# Nanobody design against an Alistipes TonB C-terminal domain-containing protein

The target, a TonB C-terminal domain-containing protein from Alistipes (possibly a single domain of it): MKEDLPFVSAETLPRFQGQDLNGFRKWVQERIAPSKIVPGSGIPGRVVVSFVIDTTGRLTQIRILQSPDRSLSDEVVRVLKQSPRWEPGRQFDRKVPVKFCIPVDFRQRQQPTKQDRNRD

The starting nanobody, numbered sequentially along its chain: EVQLVESGGGLVQAGESLRLSCAASGSIDIILLMGWYRQPPGKQREGVAAINFDDSTTYAESVKGRFAISKANAKNTVYLQMNSLRPEDTAVYYCKVVTFLGRYWGQGTQVTVSS

Predicted starting complex, target first:
């Protein structure tokens, strides 16, 4: 097993409460404080954050990759720290840490339909 | 929709180099991974190299030390520098881009290495 370098694409990705990464993103979006959410199409408030799901399923190593404002990225960190444990990722039947990156939006969005094009 | 435009393929002699490019455009959200796959004549498509959002890279064993992957984030473009080419590197090379919303393939570019 390679040392603690997380995988970005493991054979079996971590699952969040039986859901994929977009399910987790939605869980995060639900927990953003209402005072931070901007109605309509408009004012940008996108934080991009990376984290690792470790071999025990804990969300660790939170890093802000992009943020328009510290109060928004602090809010993202607060919510990520509330994550329950995930099902860990696996490579060749070994649990492996997996690194993810998600966008968190601070405006209302229509539900994406593009999951249906996720074929490889 | 995401469109991928590949370039840089061609015919070269063994030992020479080529550089492939793949530019992603369209409705791009977060790019998680960009990479190159190839399909040799009469064989299955196989992974060649990939670069992740954090700039970490992976390579197939057969190309380590000869090929180098890189990207220009501002251009949503991935490059494959292919050095010391061998006849067994002959294949159609495909760009792959993985975004948060989907996975996309290029149309392929032919690389032919003559002995």
């Amino acid at each position: 097993m390679k040392e603690d370098l997380p995988f970005v694409s493991a054979e079996t990705l971590p699952r969040f409460q039986g859901q994929d990464l977009n399910g987790f993103r939605k869980w995060v979006q639900e927990r953003i404080a209402p005072s931070k959410i901007v109605p309509g199409s408009g004012i940008p408030g996108r934080v991009v954050v990376s984290f690792v799901i470790d071999t025990t399923g804990r969300l660790t190593q939170i890093r802000i990759l992009q943020s328009p404002d510290r109060s928004l990225s602090d809010e993202v960190v607060r919510v990520l720290k509330q994550s329950p444990r995930w099902e860990p990722g696996r490579q060749f039947d070994r649990k492996v840490p997996v690194k993810f990156c998600i966008p968190v939006d601070f405006r209302q969005r229509q539900q994406p339909t593009k999951q249906d094009r996720n074929r490889d | 929709e995401v469109q991928l435009v590949e370039s840089g393929g061609g015919l070269v002699q063994a030992g020479e180099s080529l550089r492939l490019s793949c530019a992603a455009s369209g409705s791009i959200d977060i790019i998680l991974l960009m990479g190159w796959y190839r399909q040799p004549p009469g064989k299955q498509r196989e992974g060649v190299a990939a670069i992740n959002f954090d700039d970490s890279t992976t390579y197939a064993e057969s190309v380590k030390g000869r090929f180098a992957i890189s990207k220009a984030n501002a251009k949503n473009t991935v490059y494959l520098q292919m050095n010391s080419l061998r006849p067994e590197d002959t294949a159609v090379y495909y760009c792959k881009v993985v975004t948060f919303l989907g996975r996309y393939w290029g149309q392929g570019t032919q690389v032919t290495v003559s002995s």

Every structure and outcome here is a computed prediction, and nothing has been measured in a lab.

## The CDR loops

Trial 1 makes the replacements F53->H and D54->Y in the binder's CDR2, and is predicted to impair binding. One aromatic ring becomes more polar and an acid gives way to a bulky ring. Neither this variant nor the start is placed reliably on the target, so contacts cannot explain the loss.

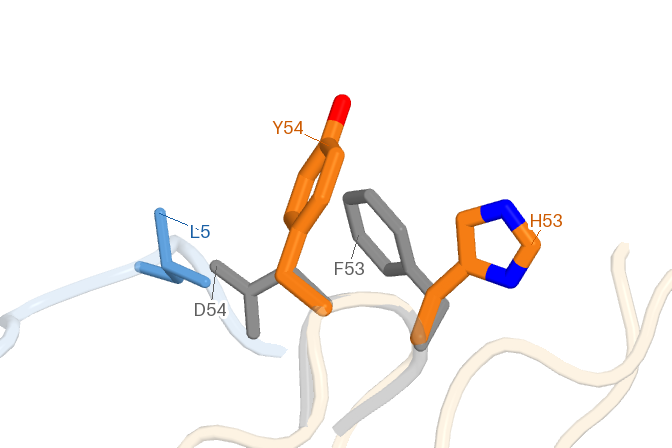
F53->H and D54->Y near the target's L5, with the old binder laid onto the new pose, old side chains in gray, new ones in orange and target residues in blue. Each close-up shows one of several predicted models, with close polar atoms joined by dashes; the discussion ignores those that don't recur across predictions.

In trial 2, F100->Q and G102->L alter the binder's CDR3, and computed binding goes down. The loop loses a ring and a flexible glycine, but with its position still uncertain, neither change can be blamed.

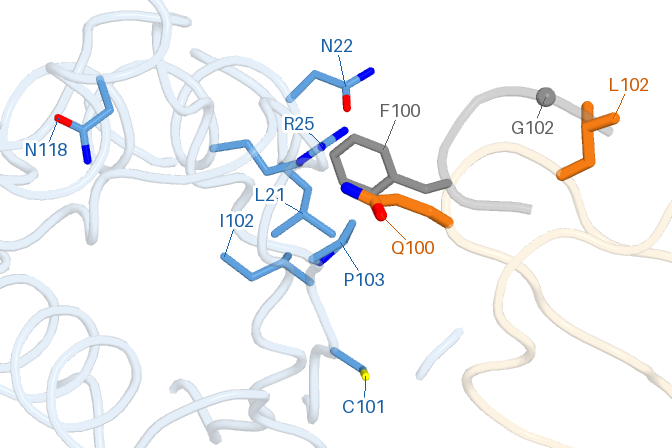
F100->Q and G102->L, with the target's L21, N22, R25 and C101 to P103.

Trial 3 pairs F53->H with D54->N in CDR2, and the variant is expected to be a weaker binder. Asparagine keeps the shape of aspartate without its charge, so this gentler pairing also fails to help. There is again no dependable pose to interpret.

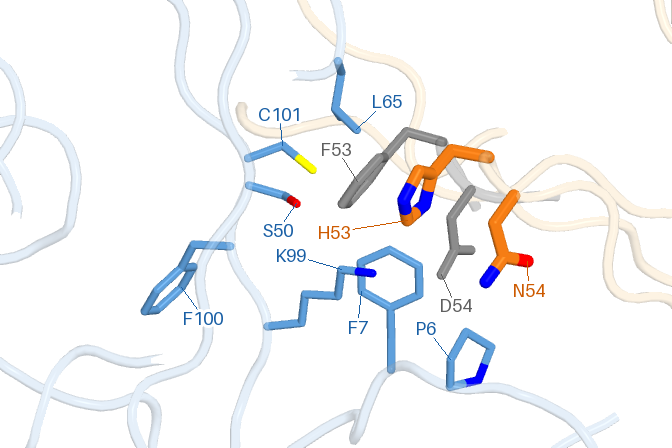
F53->H and D54->N, with the target's S50, L65 and K99 to C101.

With I28->V and I30->L in CDR1, trial 4 leaves predicted affinity about the same. The model does place the binder's L30 against the target's V48, C101 and I102, while V28 finds no consistent partner. The starting sequence is kept.

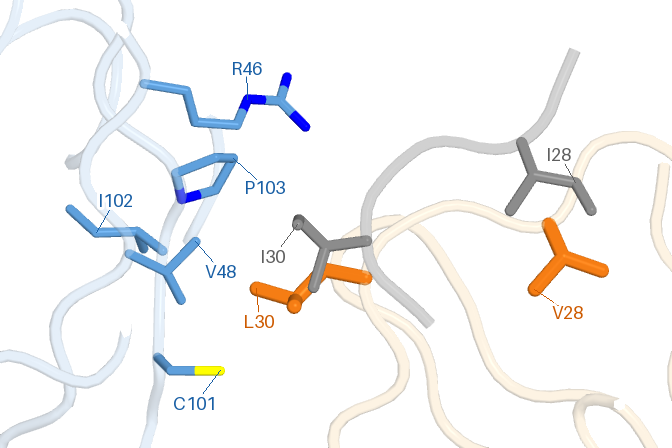
I28->V and I30->L, with the target's R46, V48 and C101 to P103.

Trial 5 combines L32->A in CDR1 with F53->Y in CDR2, and predicted affinity is lower. One side chain shrinks and the other gains a hydroxyl, but the complex is too uncertain to show which matters.

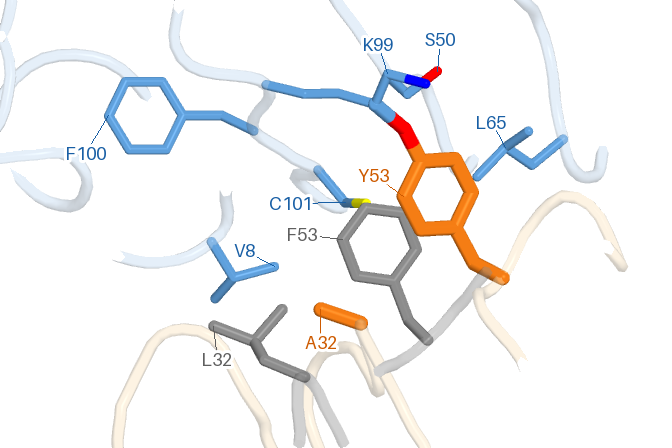
L32->A and F53->Y, with the target's V8, S50, L65 and K99 to C101.

## The target's N-terminal loop and strands

Trial 6 introduces T58->N in CDR2 and R103->E in CDR3, and is predicted to improve binding. The binder now takes a defined position, with its N58 against P6 in the target's N-terminal loop. Its E103 makes no lasting contact, though the charge reversal might suit a surface carrying several arginines and a lysine. The two effects cannot be separated, and both replacements carry forward in the best design so far.

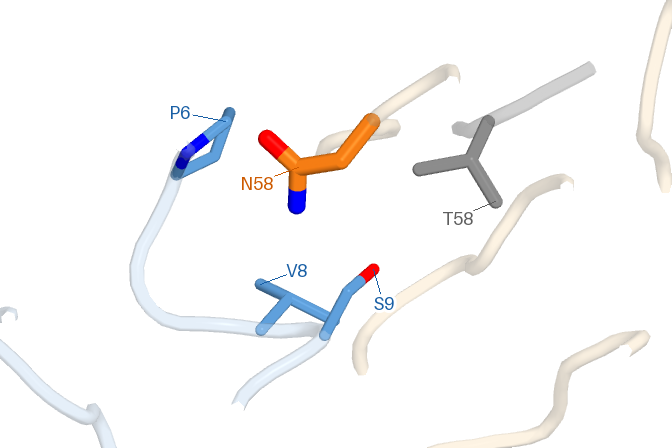
T58->N, with the target's P6, V8 and S9.

Computed binding goes down in trial 7, which makes I30->F in CDR1 and S56->T in CDR2. The binder's I30 had rested on the target's V48 and P103, while S56 had no regular partner, and the variant loses its defined pose. A rigid ring may fit that nonpolar patch poorly, although the threonine could also contribute.

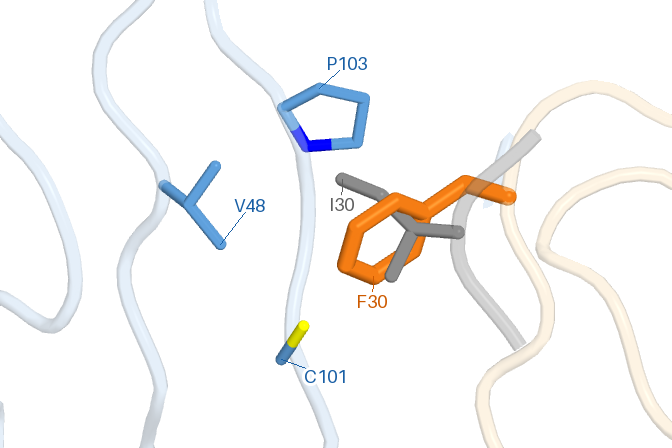
I30->F, with the target's V48, C101 and P103.

Trial 8, with I30->Q and F53->W, is expected to be a much weaker binder. Besides the contacts of its I30, the binder had F53 lying across the target's S50, L65, K99, F100 and C101, and now no reliable placement remains. A polar amide on one hydrophobic patch and an oversized ring on another are both plausible causes.

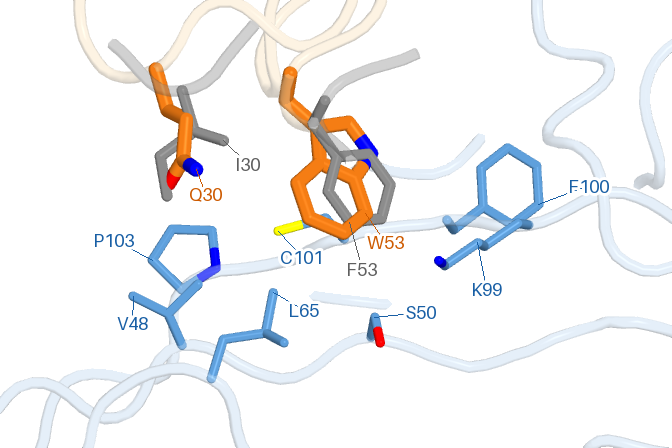
I30->Q and F53->W, with the target's V48, S50, L65, K99 to C101 and P103.

For trial 9 the binder takes D54->A and F100->Q, and predicted affinity is far lower. Its D54 had formed a salt bridge with the target's K99, and its F100 had lain against the target's L21, R25 and P103. Removing the charge pair and the ring together probably explains why the pose becomes uncertain.

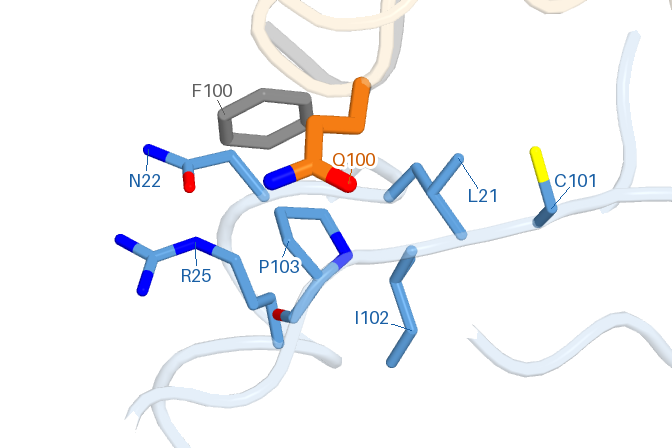
F100->Q, with the variant laid onto the earlier design's pose near the target's L21, N22, R25 and C101 to P103.

Trial 10 makes I30->L in CDR1 and V98->I in CDR3, and computed binding goes up. The binder's I30 touched the target's V48 and P103, whereas L30 meets V48, C101 and I102. The binder's I98 reaches the target's V8, which the shorter valine did not consistently do. Both changes appear to refine the hydrophobic fit, though neither is tested alone, and both join the best design so far.

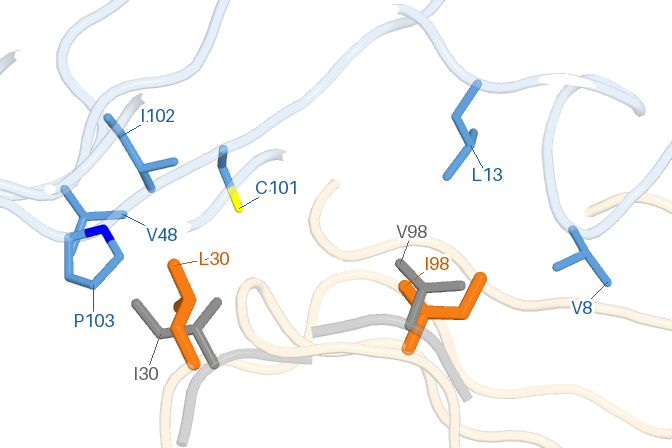
I30->L and V98->I, with the target's V8, L13, V48 and C101 to P103.

## The target's basic side chains

The single CDR2 replacement of trial 11, S56->E, is predicted to improve binding. Where serine had no steady partner, glutamate forms a salt bridge with the target's K99. The pose also shifts, and the binder's D54 gains a salt bridge with the target's R63. Two acids now face two basic residues, a likely source of the gain, and E56 is carried forward.

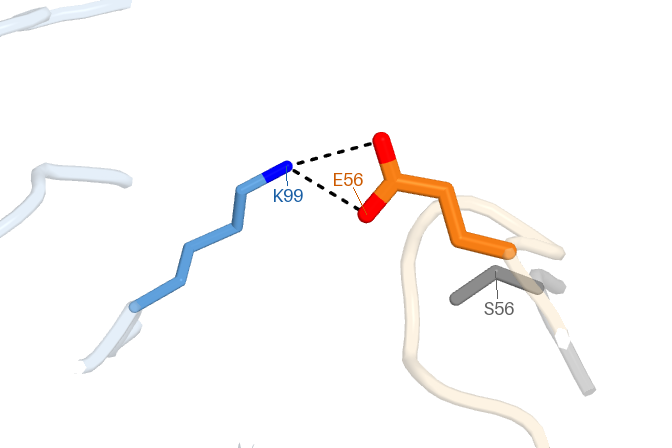
S56->E, with the target's K99.

Trial 12 makes D29->Y in CDR1 and L101->I in CDR3, giving what is expected to be a weaker binder. The binder's Y29 still leans on the target's R46 but cannot form the salt bridge that D29 did. The binder's I101, branched closer to the backbone, loses leucine's contact with the target's N22. Either loss could account for the result.

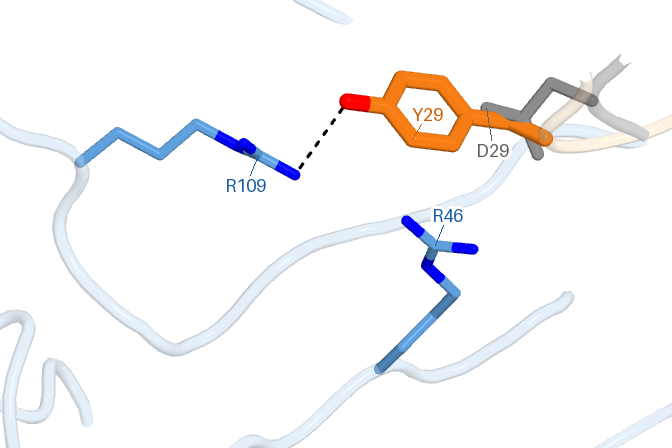
D29->Y, with the target's R46 and R109.

Predicted affinity is lower in trial 13, where D54->S is the only replacement. The binder's aspartate had bridged to the target's R63 and K99, while serine offers just a hydrogen bond to K99. Serine seems a poorer fit here, although this does not establish that the position needs a charge.

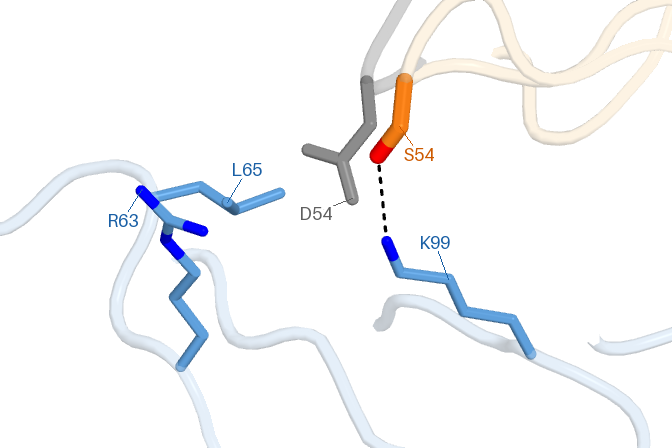
D54->S, with the target's R63, L65 and K99.

## Between the target's strand and helix

Trial 14 changes both of the binder's contacting phenylalanines, with F53->L and F100->Y, and computed binding goes down sharply. The binder's F53 had covered the target's S50, L65 and K99 to C101, but L53 touches only C101. Y100 keeps the old ring's contacts with the target's N22, R25 and P103, adding L21 and a backbone-to-backbone hydrogen bond with N22. The lost packing at position 53 is therefore the likelier cause.

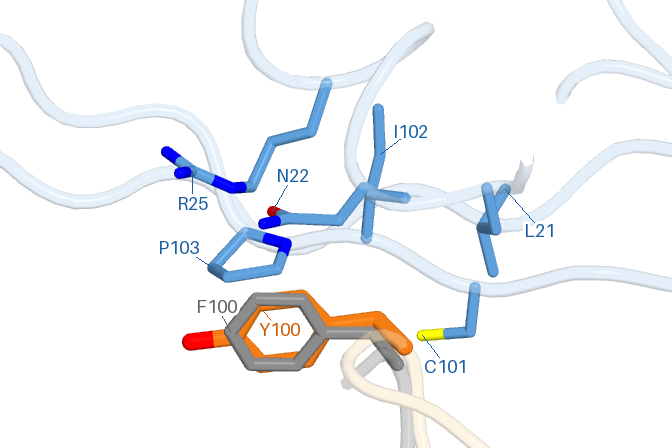
F100->Y, with the target's L21, N22, R25 and C101 to P103.

In trial 15, the CDR1 replacements L30->M and L32->F are predicted to impair binding. M30 meets the same target residues as L30 does in the best design so far: V48, C101, I102 and P103. The binder's L32 had touched the target's F100 and C101, whereas F32 trades C101 for L21, which the binder's own F100 now also reaches. The bulkier ring may sit less well along the strand, but methionine's flexibility could carry a cost too.

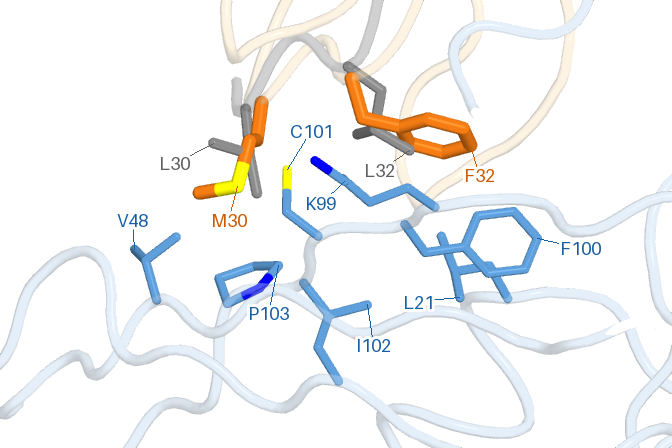
L30->M and L32->F, with the target's L21, V48 and K99 to P103.

Trial 16 combines L32->N with F100->Y, and predicted affinity is higher. In place of leucine's packing against the target's F100 and C101, the binder's N32 hydrogen-bonds to the C101 backbone and touches V8. The neighboring binder residue L33 gains contact with the target's S9. As in trial 14, Y100 lies against the target's L21, R25 and P103 and forms a backbone hydrogen bond with N22. These directional bonds may help hold both loops in place, and the pair becomes part of the best design so far.

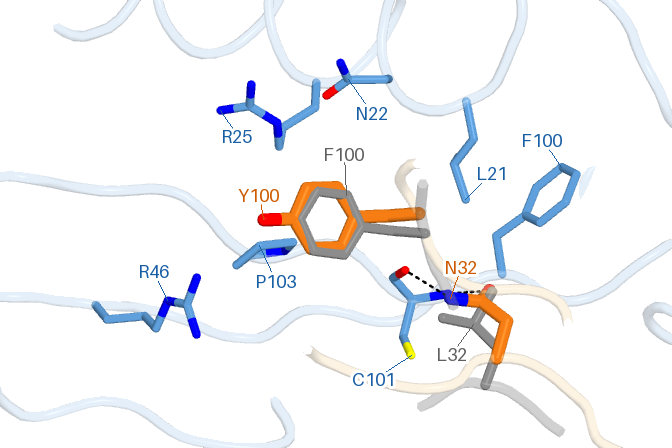
L32->N and F100->Y, with the target's L21, N22, R25, R46, F100, C101 and P103.

With N32->L and Y100->G, trial 17 is expected to be a far weaker binder. Leucine cannot make asparagine's hydrogen bond to the target's C101, glycine leaves nothing to cover L21, R25 and P103, and the model no longer settles on a pose. Earlier designs dock with L32, so losing the ring is probably the larger problem.

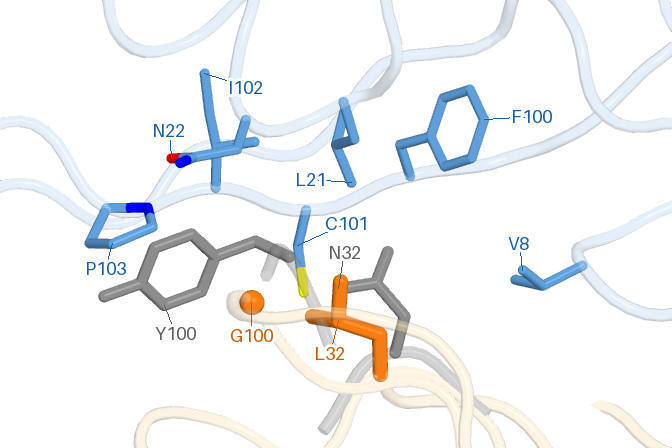
N32->L and Y100->G, with the variant laid onto the earlier design's pose near the target's V8, L21, N22 and F100 to P103.

## Beside the target's R63 and K99

Trial 18 makes D54->T in CDR2, and computed binding stays about level. Like serine, threonine exchanges the salt bridges to the target's R63 and K99 for a hydrogen bond to K99. The contacts do not explain why it fares better than serine, but the result suggests that charge here is dispensable with the binder's E56 present. D54 is kept.

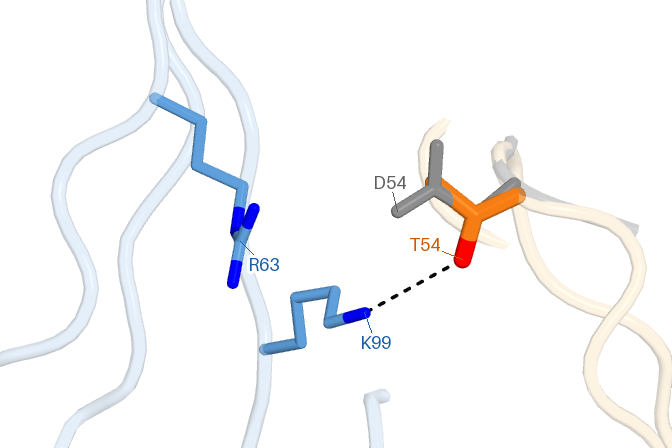
D54->T, with the target's R63 and K99.

## The whole interface

The best design overall is that of trial 16: EVQLVESGGGLVQAGESLRLSCAASGSIDLINLMGWYRQPPGKQREGVAAINFDDETNYAESVKGRFAISKANAKNTVYLQMNSLRPEDTAVYYCKVITYLGEYWGQGTQVTVSS

It carries I30->L, L32->N, S56->E, T58->N, V98->I, F100->Y and R103->E. Its predicted binding is far stronger than that of the start, and its interface is modelled with confidence.

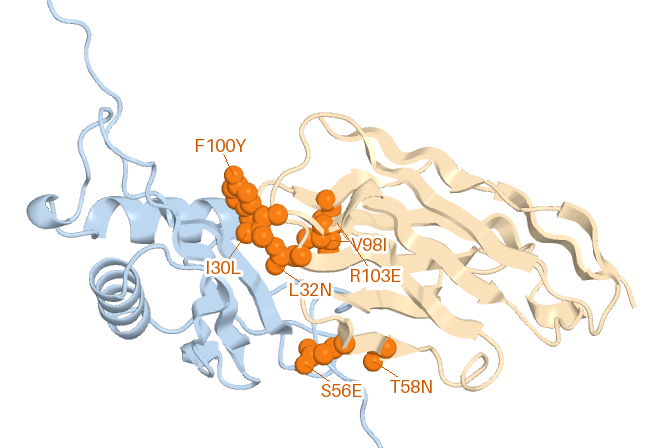
The final complex, with the target in pale blue, the binder in pale orange and the side chains that differ from the start as orange spheres.

## What the target wants

The predictions favor a binder that covers the target's strand from K99 to P103 and the surfaces beside it. That means phenylalanine at binder position 53, over S50, L65 and K99 to C101, and leucine at 30, over V48 and C101 to P103. Binder position 100 suits an aromatic ring between P103 and the target's helix, with tyrosine there and L101 beside the target's N22. A small amide at binder position 32 can bond to the target's C101 backbone. The binder's L33, I98 and N58 meet the target's loop from F7 to S9.

Around this core, the predictions favor acids facing the target's basic residues: D29 at R46, E56 at K99, and D54 at R63 and K99. E56 is the only gain traced to a single replacement, and position 54 accepts threonine about as well as aspartate.

The predictions disfavor serine at binder position 54. They also argue against replacing F53, removing the ring at 100, putting a ring or a polar side chain at 30, and enlarging 32, though these warnings all rest on paired replacements.